# Designing a minibinder for a Maritimibacter transcription factor

The target is an ArsR/SmtB family transcription factor from Maritimibacter.

Target sequence: MSLVQTFAALADPTRLALVSQLAGGPANVSELSEAHSLSQPAISKHLKVLEKAGLIETTVQGQTRPRKLVANNLQQVDLWLNAFRSLWDARLDRLGDFLDDGEDLQ

Starting minibinder sequence: SNSMENMIEALKKKAEKAKKKGRKNYAELLEEMIEVFEEAANDPNATFEEVSKALDEFIERQAKKYGLEGEEDPLGTLKDPATEFKIAFIIARL

In silico complex, binder last:
């Protein structure tokens, strides 16, 4: 599992919303399509990205195939992101320089 | 403490540093971000949809305030801490 690929999978508003819903329990494509107002093919495409990243898995329940969150892998993403905070922290300071350029009395 | 609390503490230290350096606009932006993060972290009934909307609105307010509507560079900078916070929020509510 590539942590960079996993972060890229989560850096999408729709995919974060899907993960958030699955944190409350498994759901199939039809349920997710209705809840997020997206077509089933669109939801399926997002789910494939999440599954390839190892963040969800497909189970079998009768004639349905609910998706289920792989919570342990998501928790590892959080620990990993702490190591990368320095990457955006410096960029945030540069944004600060931009915001105050017109008020810099130097 | 959880990752949300760690992020909030880091931003508070950054805001204090910005104030001491006279970086008024940056300090104000950081304080507004902290308010959004704290409201989410301190409300056990907050939903991911509400938190996501508040962060999007925060970014839009900054873009409008500084005349940056349609600019990706300054808004893209804010998307990274916003995304990290959303992940931390989901994990804390598992």
């Amino acid at each position: 599992m590539s942590l960079v690929q996993t972060f890229a999978a989560l850096a999408d508003p729709t995919r974060l919303a899907l993960v958030s819903q699955l944190a409350g329990g498994p759901a199939n494509v039809s349920e997710l399509s209705e809840a997020h107002s997206l077509s089933q093919p669109a939801i399926s495409k997002h789910l494939k990205v999440l599954e390839k990243a190892g963040l969800i898995e497909t189970t079998v329940q009768g004639q349905t195939r609910p998706r289920k969150l792989v919570a342990n892998n998501l928790q590892q993403v959080d620990l990993w992101l702490n190591a990368f905070r320095s990457l955006w922290d410096a960029r945030l300071d540069r944004l600060g320089d931009f915001l105050d350029d017109g008020e810099d009395l130097q | 403490s959880n990752s949300m609390e760690n992020m909030i503490e880091a931003l508070k230290k950054k805001a204090e540093k910005a104030k001491k350096k006279g970086r008024k606009n940056y300090a104000e932006l950081l304080e507004e971000m902290i308010e959004v993060f704290e409201e989410a972290a301190n409300d056990p009934n907050a939903t991911f949809e509400e938190v996501s909307k508040a962060l999007d609105e925060f970014i839009e307010r900054q873009a409008k305030k500084y005349g940056l509507e349609g600019e990706e560079d300054p808004l893209g900078t804010l998307k990274d801490p916003a995304t990290e916070f959303k992940i931390a929020f989901i994990i804390a509510r598992l």

All complexes here are computed models, and all binding outcomes are predictions drawn from them, not measurements.

## Binder helix 2 and its surroundings

Are R23H, L29Y and I87M together bad news for binding? Yes, predicted binding suffers relative to the parent, meaning the best design so far. In the parent, binder Arg23 forms a salt bridge with target Asp97 and a hydrogen bond to the backbone of target Asp93. Binder Leu29 rests on target Leu99, and binder Ile87 on target Leu10 and Leu81. A shorter, mostly neutral histidine probably cannot replace the salt bridge, but the mutant has no reliable pose in which to check this. The starting design remains the parent.

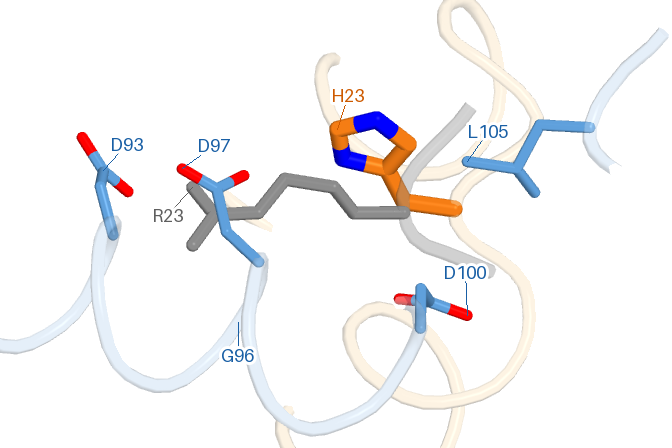
R23H is shown near target Asp93, Asp97 and Asp100, with the old side chain gray, the new one orange and target residues blue. In every panel, a dashed line is a polar contact in that particular model; a bond that most other predictions lack is treated as absent in the text.

Does the N25G, Y26I, F48E mutant clear the bar set by the parent? No, it is predicted to fall short and is dropped. Binder Asn25 and Tyr26 normally hydrogen-bond to the target's backbone, and the tyrosine also bonds to target Asp93. Binder Phe48 covers target Leu16, Ala17 and Ser20. The mutant's placement is uncertain, but losing those polar side chains and putting a charge on a largely nonpolar patch could both contribute.

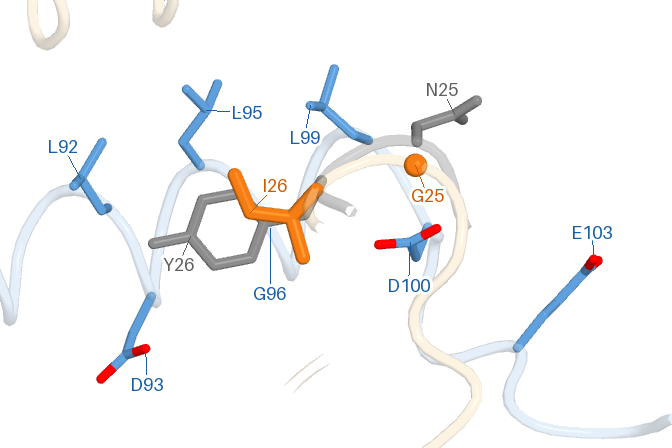
Y26I and N25G are shown with target Leu92, Asp93, Leu99 and Asp100.

Could L30V cost the binder some of its grip? No, the predicted grip tightens, and this mutant becomes the parent. Binder Leu30, in helix 2, only grazes target Leu92, and the smaller valine makes no consistent contact with the target. The contacts do not explain the gain.

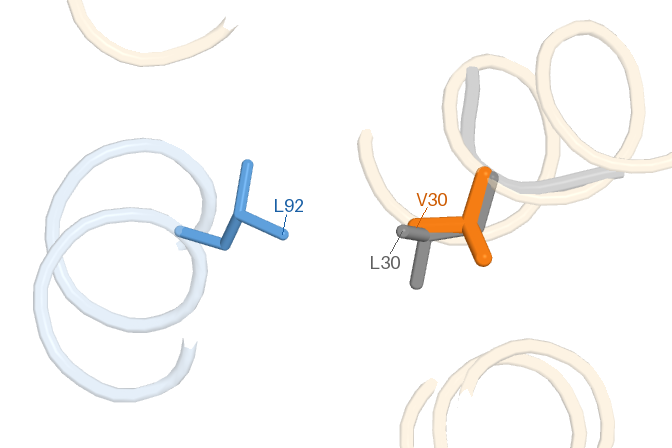
L30V is shown with target Leu92.

Is the binder improved by Y26F? It appears not; predicted binding worsens, so tyrosine stays. Binder Phe26 still lies against target Leu92 and Gly96 and keeps its backbone hydrogen bond to target Asp100. Without the hydroxyl, however, the hydrogen bonds to target Leu92 and Asp93 disappear. In this parent, the ring alone seems unable to make up for them.

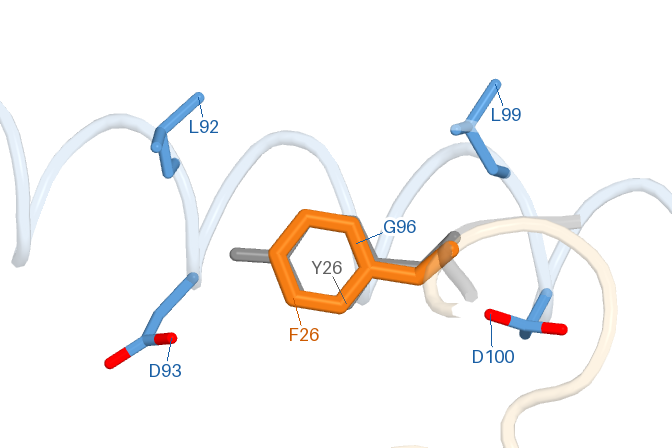
Y26F is shown with target Leu92, Asp93, Gly96 and Asp100.

## Around target Trp88

Is the M7I, E72Y, A88V mutant an upgrade or a downgrade? It is a large predicted downgrade, and the parent stands. In the parent, binder Met7 in helix 1 leans on target Trp88, binder Ala88 just brushes target Asp78, and binder Glu72 has no lasting partner on the target. A branched isoleucine may fit the tryptophan less well than a flexible methionine. With three mutations and no dependable pose, that remains a guess.

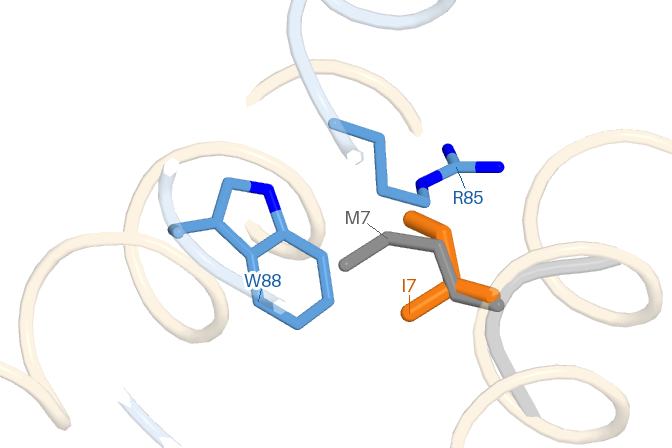
M7I is shown with target Arg85 and Trp88, with the mutant laid onto the parent's pose.

Should E84M be kept or tossed? Keep it; predicted binding improves, making this the new parent. Binder Glu84, in helix 4, forms a salt bridge with target Arg85 and a hydrogen bond with target Trp88, but it also sits against nonpolar surface. Methionine gives up those polar bonds and nestles among target Leu81, Phe84, Arg85 and Trp88, while binder Ile87 gains contact with target Phe7. The likely lesson is that a hydrophobic side chain suits this site better than a charge that must shed water to enter it.

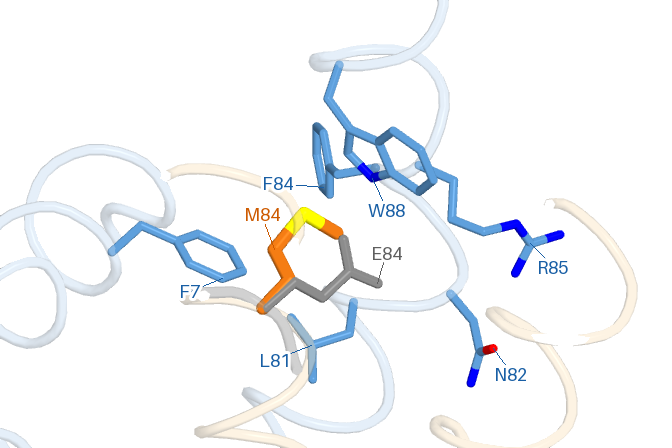
E84M is shown with target Leu81, Phe84, Arg85 and Trp88.

Do K14I, R23W and I91H spell trouble for binding? Yes, predicted binding suffers greatly, and none is kept. In the parent, binder Lys14 pairs with target Asp89 and Asp93, and binder Arg23 with target Asp97. Binder Ile91 touches target Leu74, Val77 and Asp78. The mutant cannot be placed with confidence. It may suffer from losing both positive charges along an acidic stretch, from putting polar histidine against mostly nonpolar residues, or from both.

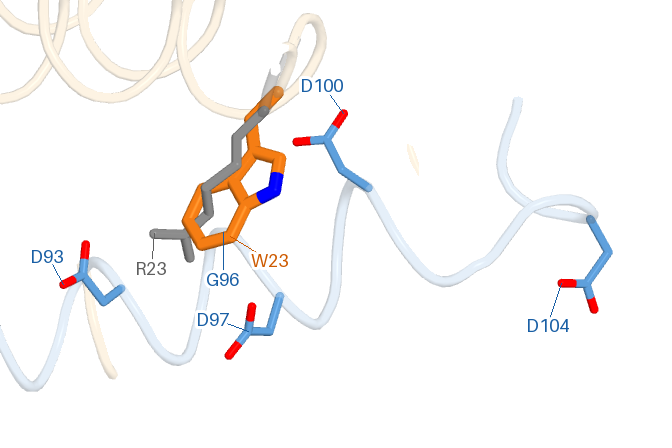
R23W is shown with target Asp93, Gly96, Asp97 and Asp100.

Is the S3M mutant at least as good as the parent? No, its predicted binding falls short, so serine stays. Binder Ser3, near the start of helix 1, hydrogen-bonds to target Asp78 and Asn82. Methionine replaces those bonds with packing against target Asp78, Leu81 and Asn82, while binder Met7 loses contact with target Leu81. In this parent, the added bulk apparently does not repay what is lost.

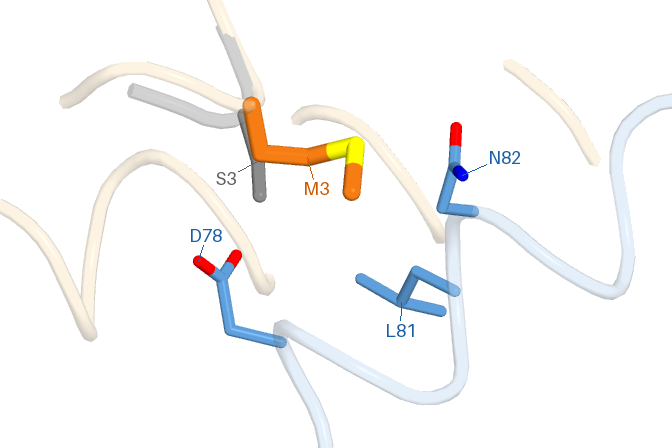
S3M is shown with target Asp78, Leu81 and Asn82.

Might P81R loosen the binder's hold? Yes, the modelled hold loosens, and the parent is retained. Binder Pro81, in helix 4, sits against target Trp88. Arginine instead hydrogen-bonds to that residue's backbone and forms a salt bridge with target Asp89. Meanwhile, binder Lys14 loses its own bridge to the same aspartate. The two positive side chains may be competing, so that the new bridge merely displaces an old one.

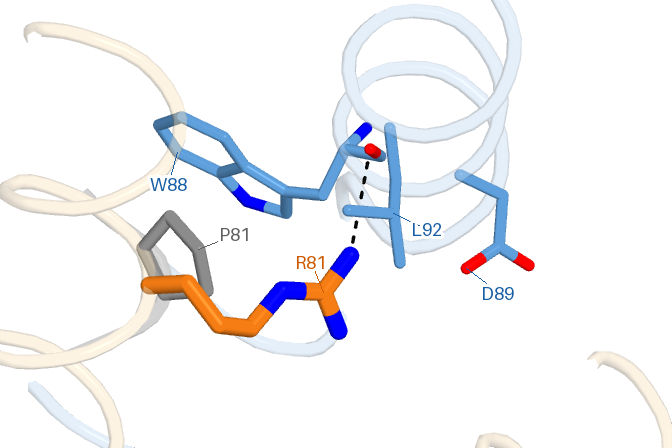
P81R is shown with target Trp88, Asp89 and Leu92.

## The two ends of the interface

Do Y26F, L29R and F48L improve the binder? It appears not; predicted binding is far worse, and the mutant is set aside. Binder Phe26 again lacks the hydrogen bonds to target Leu92 and Asp93. Binder Arg29 still touches target Leu99 but brings a charge to a hydrophobic partner. Binder Leu48 reaches target Leu16 and Ser20 while losing target Ala17. Each could plausibly cost something, and their shares cannot be separated.

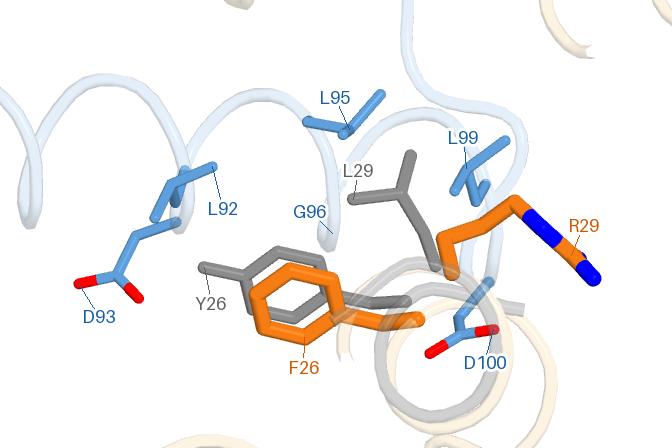
Y26F and L29R are shown with target Leu92, Asp93, Leu95 and Leu99.

For binding, do K20Y, I90V and I91A amount to an upgrade or a downgrade? The prediction is a downgrade, so the parent stays. Binder position 20 makes no stable target contact with either side chain. In helix 4, binder Val90 keeps target Val19 and Ser20 and adds target Leu74. Binder Ala91 retains only target Asp78, giving up target Leu74 and Val77. Poorer filling of this hydrophobic patch is a reasonable explanation, though I91A is not tested alone.

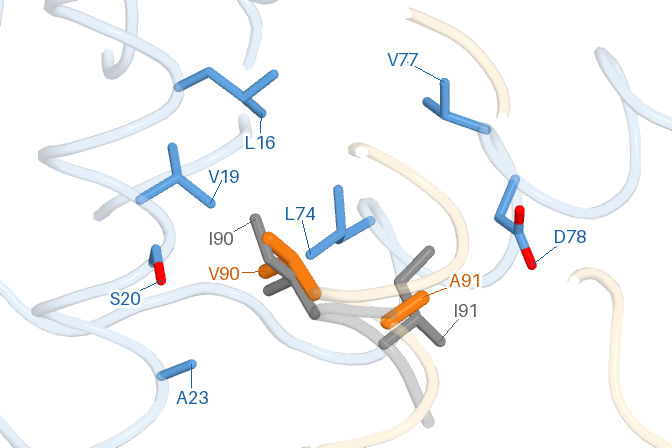
I90V and I91A are shown with target Val19, Ser20, Leu74, Val77 and Asp78.

Is K21Q one to keep or to toss? Either would do, since predicted binding is about the same, and the parent keeps its lysine. Binder Lys21, in helix 1, has no persistent target contact, and glutamine only skims target Leu105. This position seems peripheral to the interface.

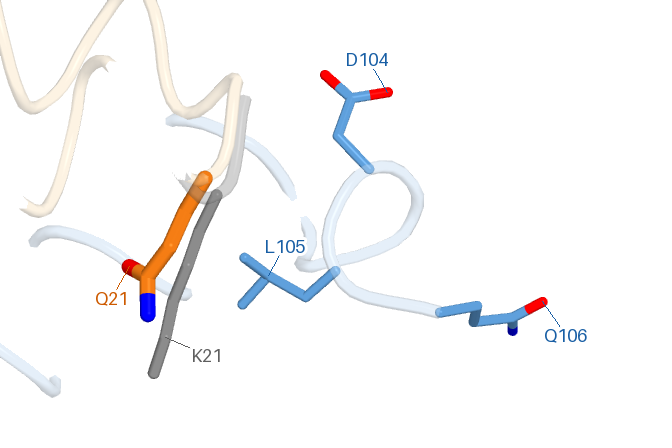
K21Q is shown with target Asp104, Leu105 and Gln106.

## Along the target's C-terminal helix

Is the combination of Y26F, V30L and P74L bad news for binding? No, it is good news: predicted binding rises, and all three enter the parent. Binder Pro74 touches target Phe98, whereas leucine there also reaches target Leu95. Binder Leu29 and Leu68 gain contact with that same target leucine. Binder Phe26 loses the hydroxyl's bonds but adds target Leu99, and the restored binder Leu30 lightly touches target Leu92.

Y26F alone is unfavorable, and V30L undoes an earlier gain. A more continuous hydrophobic surface, helped by P74L, may outweigh those costs, but the result belongs to the combination.

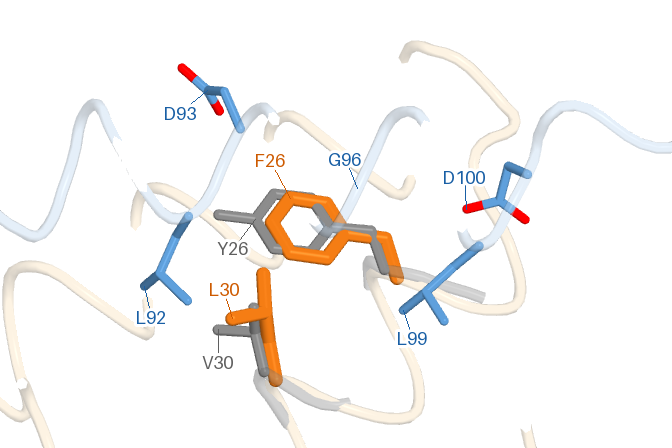
Y26F and V30L are shown with target Leu92, Asp93, Gly96 and Leu99.

Does the L68W, L74F, A88F mutant meet the parent's standard? No, it is predicted to fall below it and is discarded. Binder Trp68 keeps target Leu95 but exchanges target Phe98 for Leu99, and binder Phe74 finds no new partners. Binder Phe88 presses on target Asp78 and Leu81, while binder Ser3 and Asn6 lose hydrogen bonds to the target. The larger rings may disturb the neighboring fit more than they add to it.

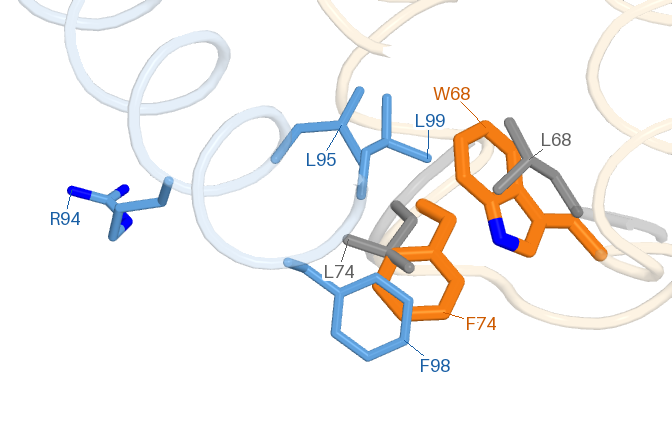
L74F and L68W are shown with target Arg94, Leu95, Phe98 and Leu99.

Could T77Y weaken the binder's grip? No, the predicted grip stays much as before, and threonine is retained. Binder Thr77, in helix 4, contacts target Arg91, and tyrosine extends to target Arg94 as well. Elsewhere, binder Phe26 gains contact with target Asp93, while binder Asn25 loses a hydrogen bond to target Asp100. Such gains and losses may roughly cancel.

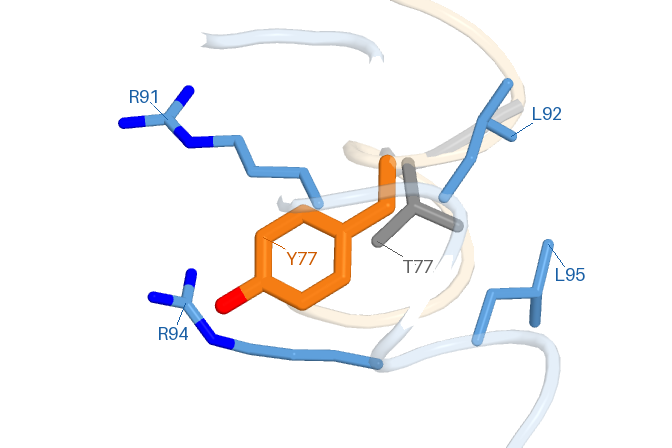
T77Y is shown with target Arg91, Leu92, Arg94 and Leu95.

Is the binder better with F26N, L68I and M84E? It appears not; predicted binding worsens sharply, and the parent stands. All three positions supply hydrophobic packing in the parent: binder Phe26 on target Leu92, Gly96 and Leu99, binder Leu68 on target Leu95 and Phe98, and binder Met84 on target Leu81 and Trp88. No trustworthy pose emerges for the mutant. Losing the ring and reversing the favorable E84M probably weakens separate patches at once.

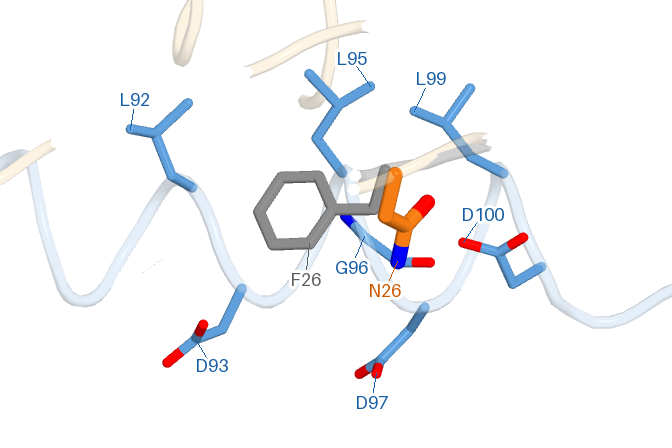
F26N is shown with target Leu92, Asp93, Gly96 and Leu99, with the mutant laid onto the parent's pose.

Is the S3M, K14Q, P81R mutant a step up or a step down? It is a predicted step up and becomes the parent. Binder Met3 trades serine's hydrogen bonds for packing against target Asp78 and Asn82. Binder Gln14 gives up lysine's salt bridges to target Asp89 and Asp93 but keeps a hydrogen bond to the former's backbone. Binder Arg81, replacing the proline against target Trp88, now pairs with target Asp89, and binder Arg23 gains a bridge to target Asp93.

S3M and P81R are each unfavorable alone in an earlier parent. Removing binder Lys14 may relieve the competition for target Asp89, although the parent has also changed and no mutant isolates K14Q.

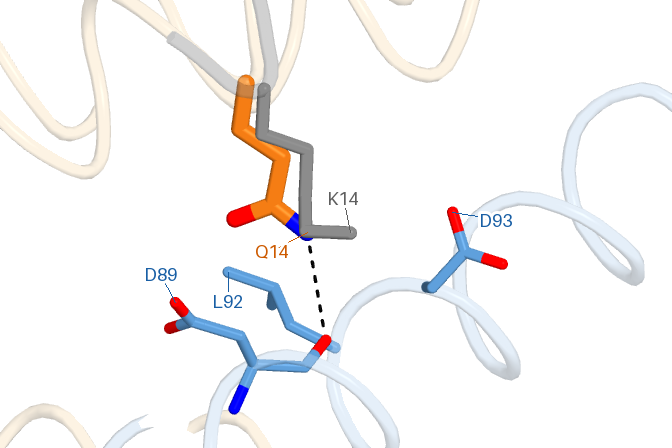
K14Q is shown with target Asp89, Leu92 and Asp93.

As far as binding goes, should L29F be kept or tossed? Either; predicted binding is essentially unaffected, and leucine stays. Binder Leu29 contacts target Leu99, and phenylalanine adds target Leu92 and Leu95. However, binder Phe26 loses target Leu99, and binder Leu78 loses target Leu95. The ring seems to take over surface that its neighbors already cover.

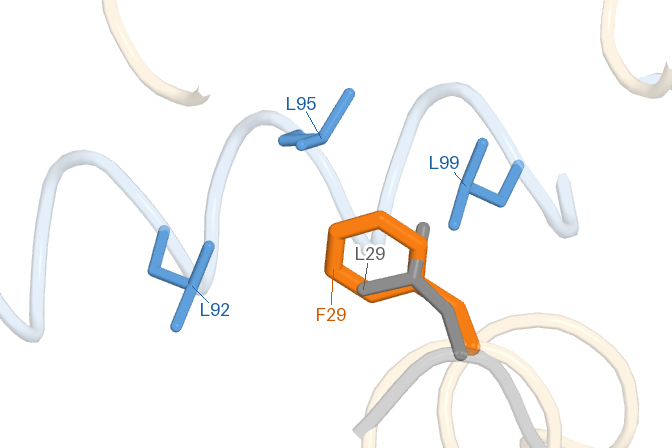
L29F is shown with target Leu92, Leu95 and Leu99.

Are N25I, T77W and R81F bad news for binding? Yes, predicted binding suffers badly, and the parent is unchanged. Binder Ile25 still lies against target Leu99 and Asp100 but cannot make asparagine's side-chain hydrogen bonds. Binder Trp77 keeps target Arg91 and loses target Leu92. Binder Phe81 rests on target Trp88, giving up arginine's bond to that backbone and its bridge to target Asp89. The hydrophobic replacements apparently cannot compensate for these polar bonds.

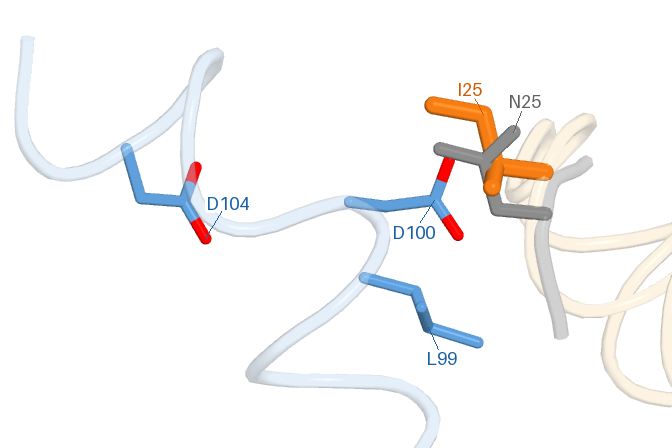
N25I is shown with target Leu99, Asp100 and Asp104.

## The whole interface

The best design is the parent formed by S3M, K14Q and P81R, which also carries Y26F, P74L and E84M. It is predicted to bind far better than the starting design, and its interface is modelled with confidence.

Final sequence: SNMMENMIEALKKQAEKAKKKGRKNFAELLEEMIEVFEEAANDPNATFEEVSKALDEFIERQAKKYGLEGEEDLLGTLKDRATMFKIAFIIARL

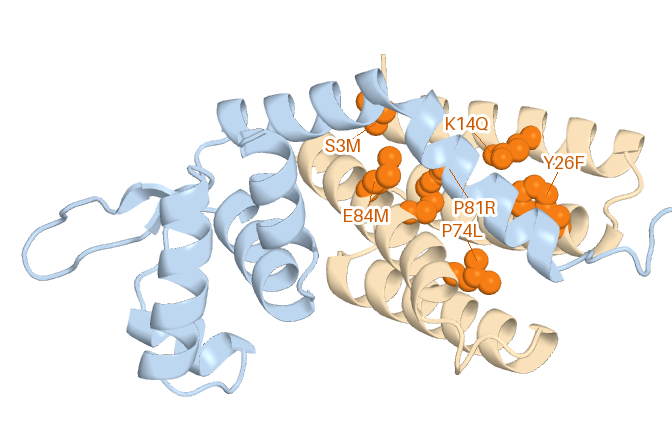
The final complex is shown with the target pale blue, the binder pale orange and the side chains that differ from the start as orange spheres.

The predictions favor a binder that covers this target's hydrophobic patches with closely fitting nonpolar side chains. Binder Phe26, Leu29, Leu30, Leu68, Leu74 and Leu78 share the surface formed by target Leu92, Leu95, Phe98 and Leu99. Binder Met84, whose benefit is seen in isolation, meets target Phe7, Leu81 and Trp88. Binder Phe48, Ile87, Ile90 and Ile91 extend the cover to the target's N-terminal helices and target Leu74, though the evidence for them comes only from combined mutations.

Along the target's acidic edge, the predictions favor polar side chains that each have their own partners. Binder Arg23 pairs with target Asp93 and Asp97, and binder Arg81 pairs with target Asp89 alongside a neutral binder Gln14. Binder Asn25 hydrogen-bonds to target Asp100 and the backbone of target Leu99.

The predictions disfavor mutants that put charge at binder positions 29, 48 or 84, remove the ring at 26, shrink 91 to alanine, or turn the polar anchors hydrophobic. Extra aromatic bulk at binder positions 29 and 77 brings no predicted gain. Binder Met3, Phe26 and Arg81 are each unfavorable when introduced alone, so they are best used with the mutations that accompany them.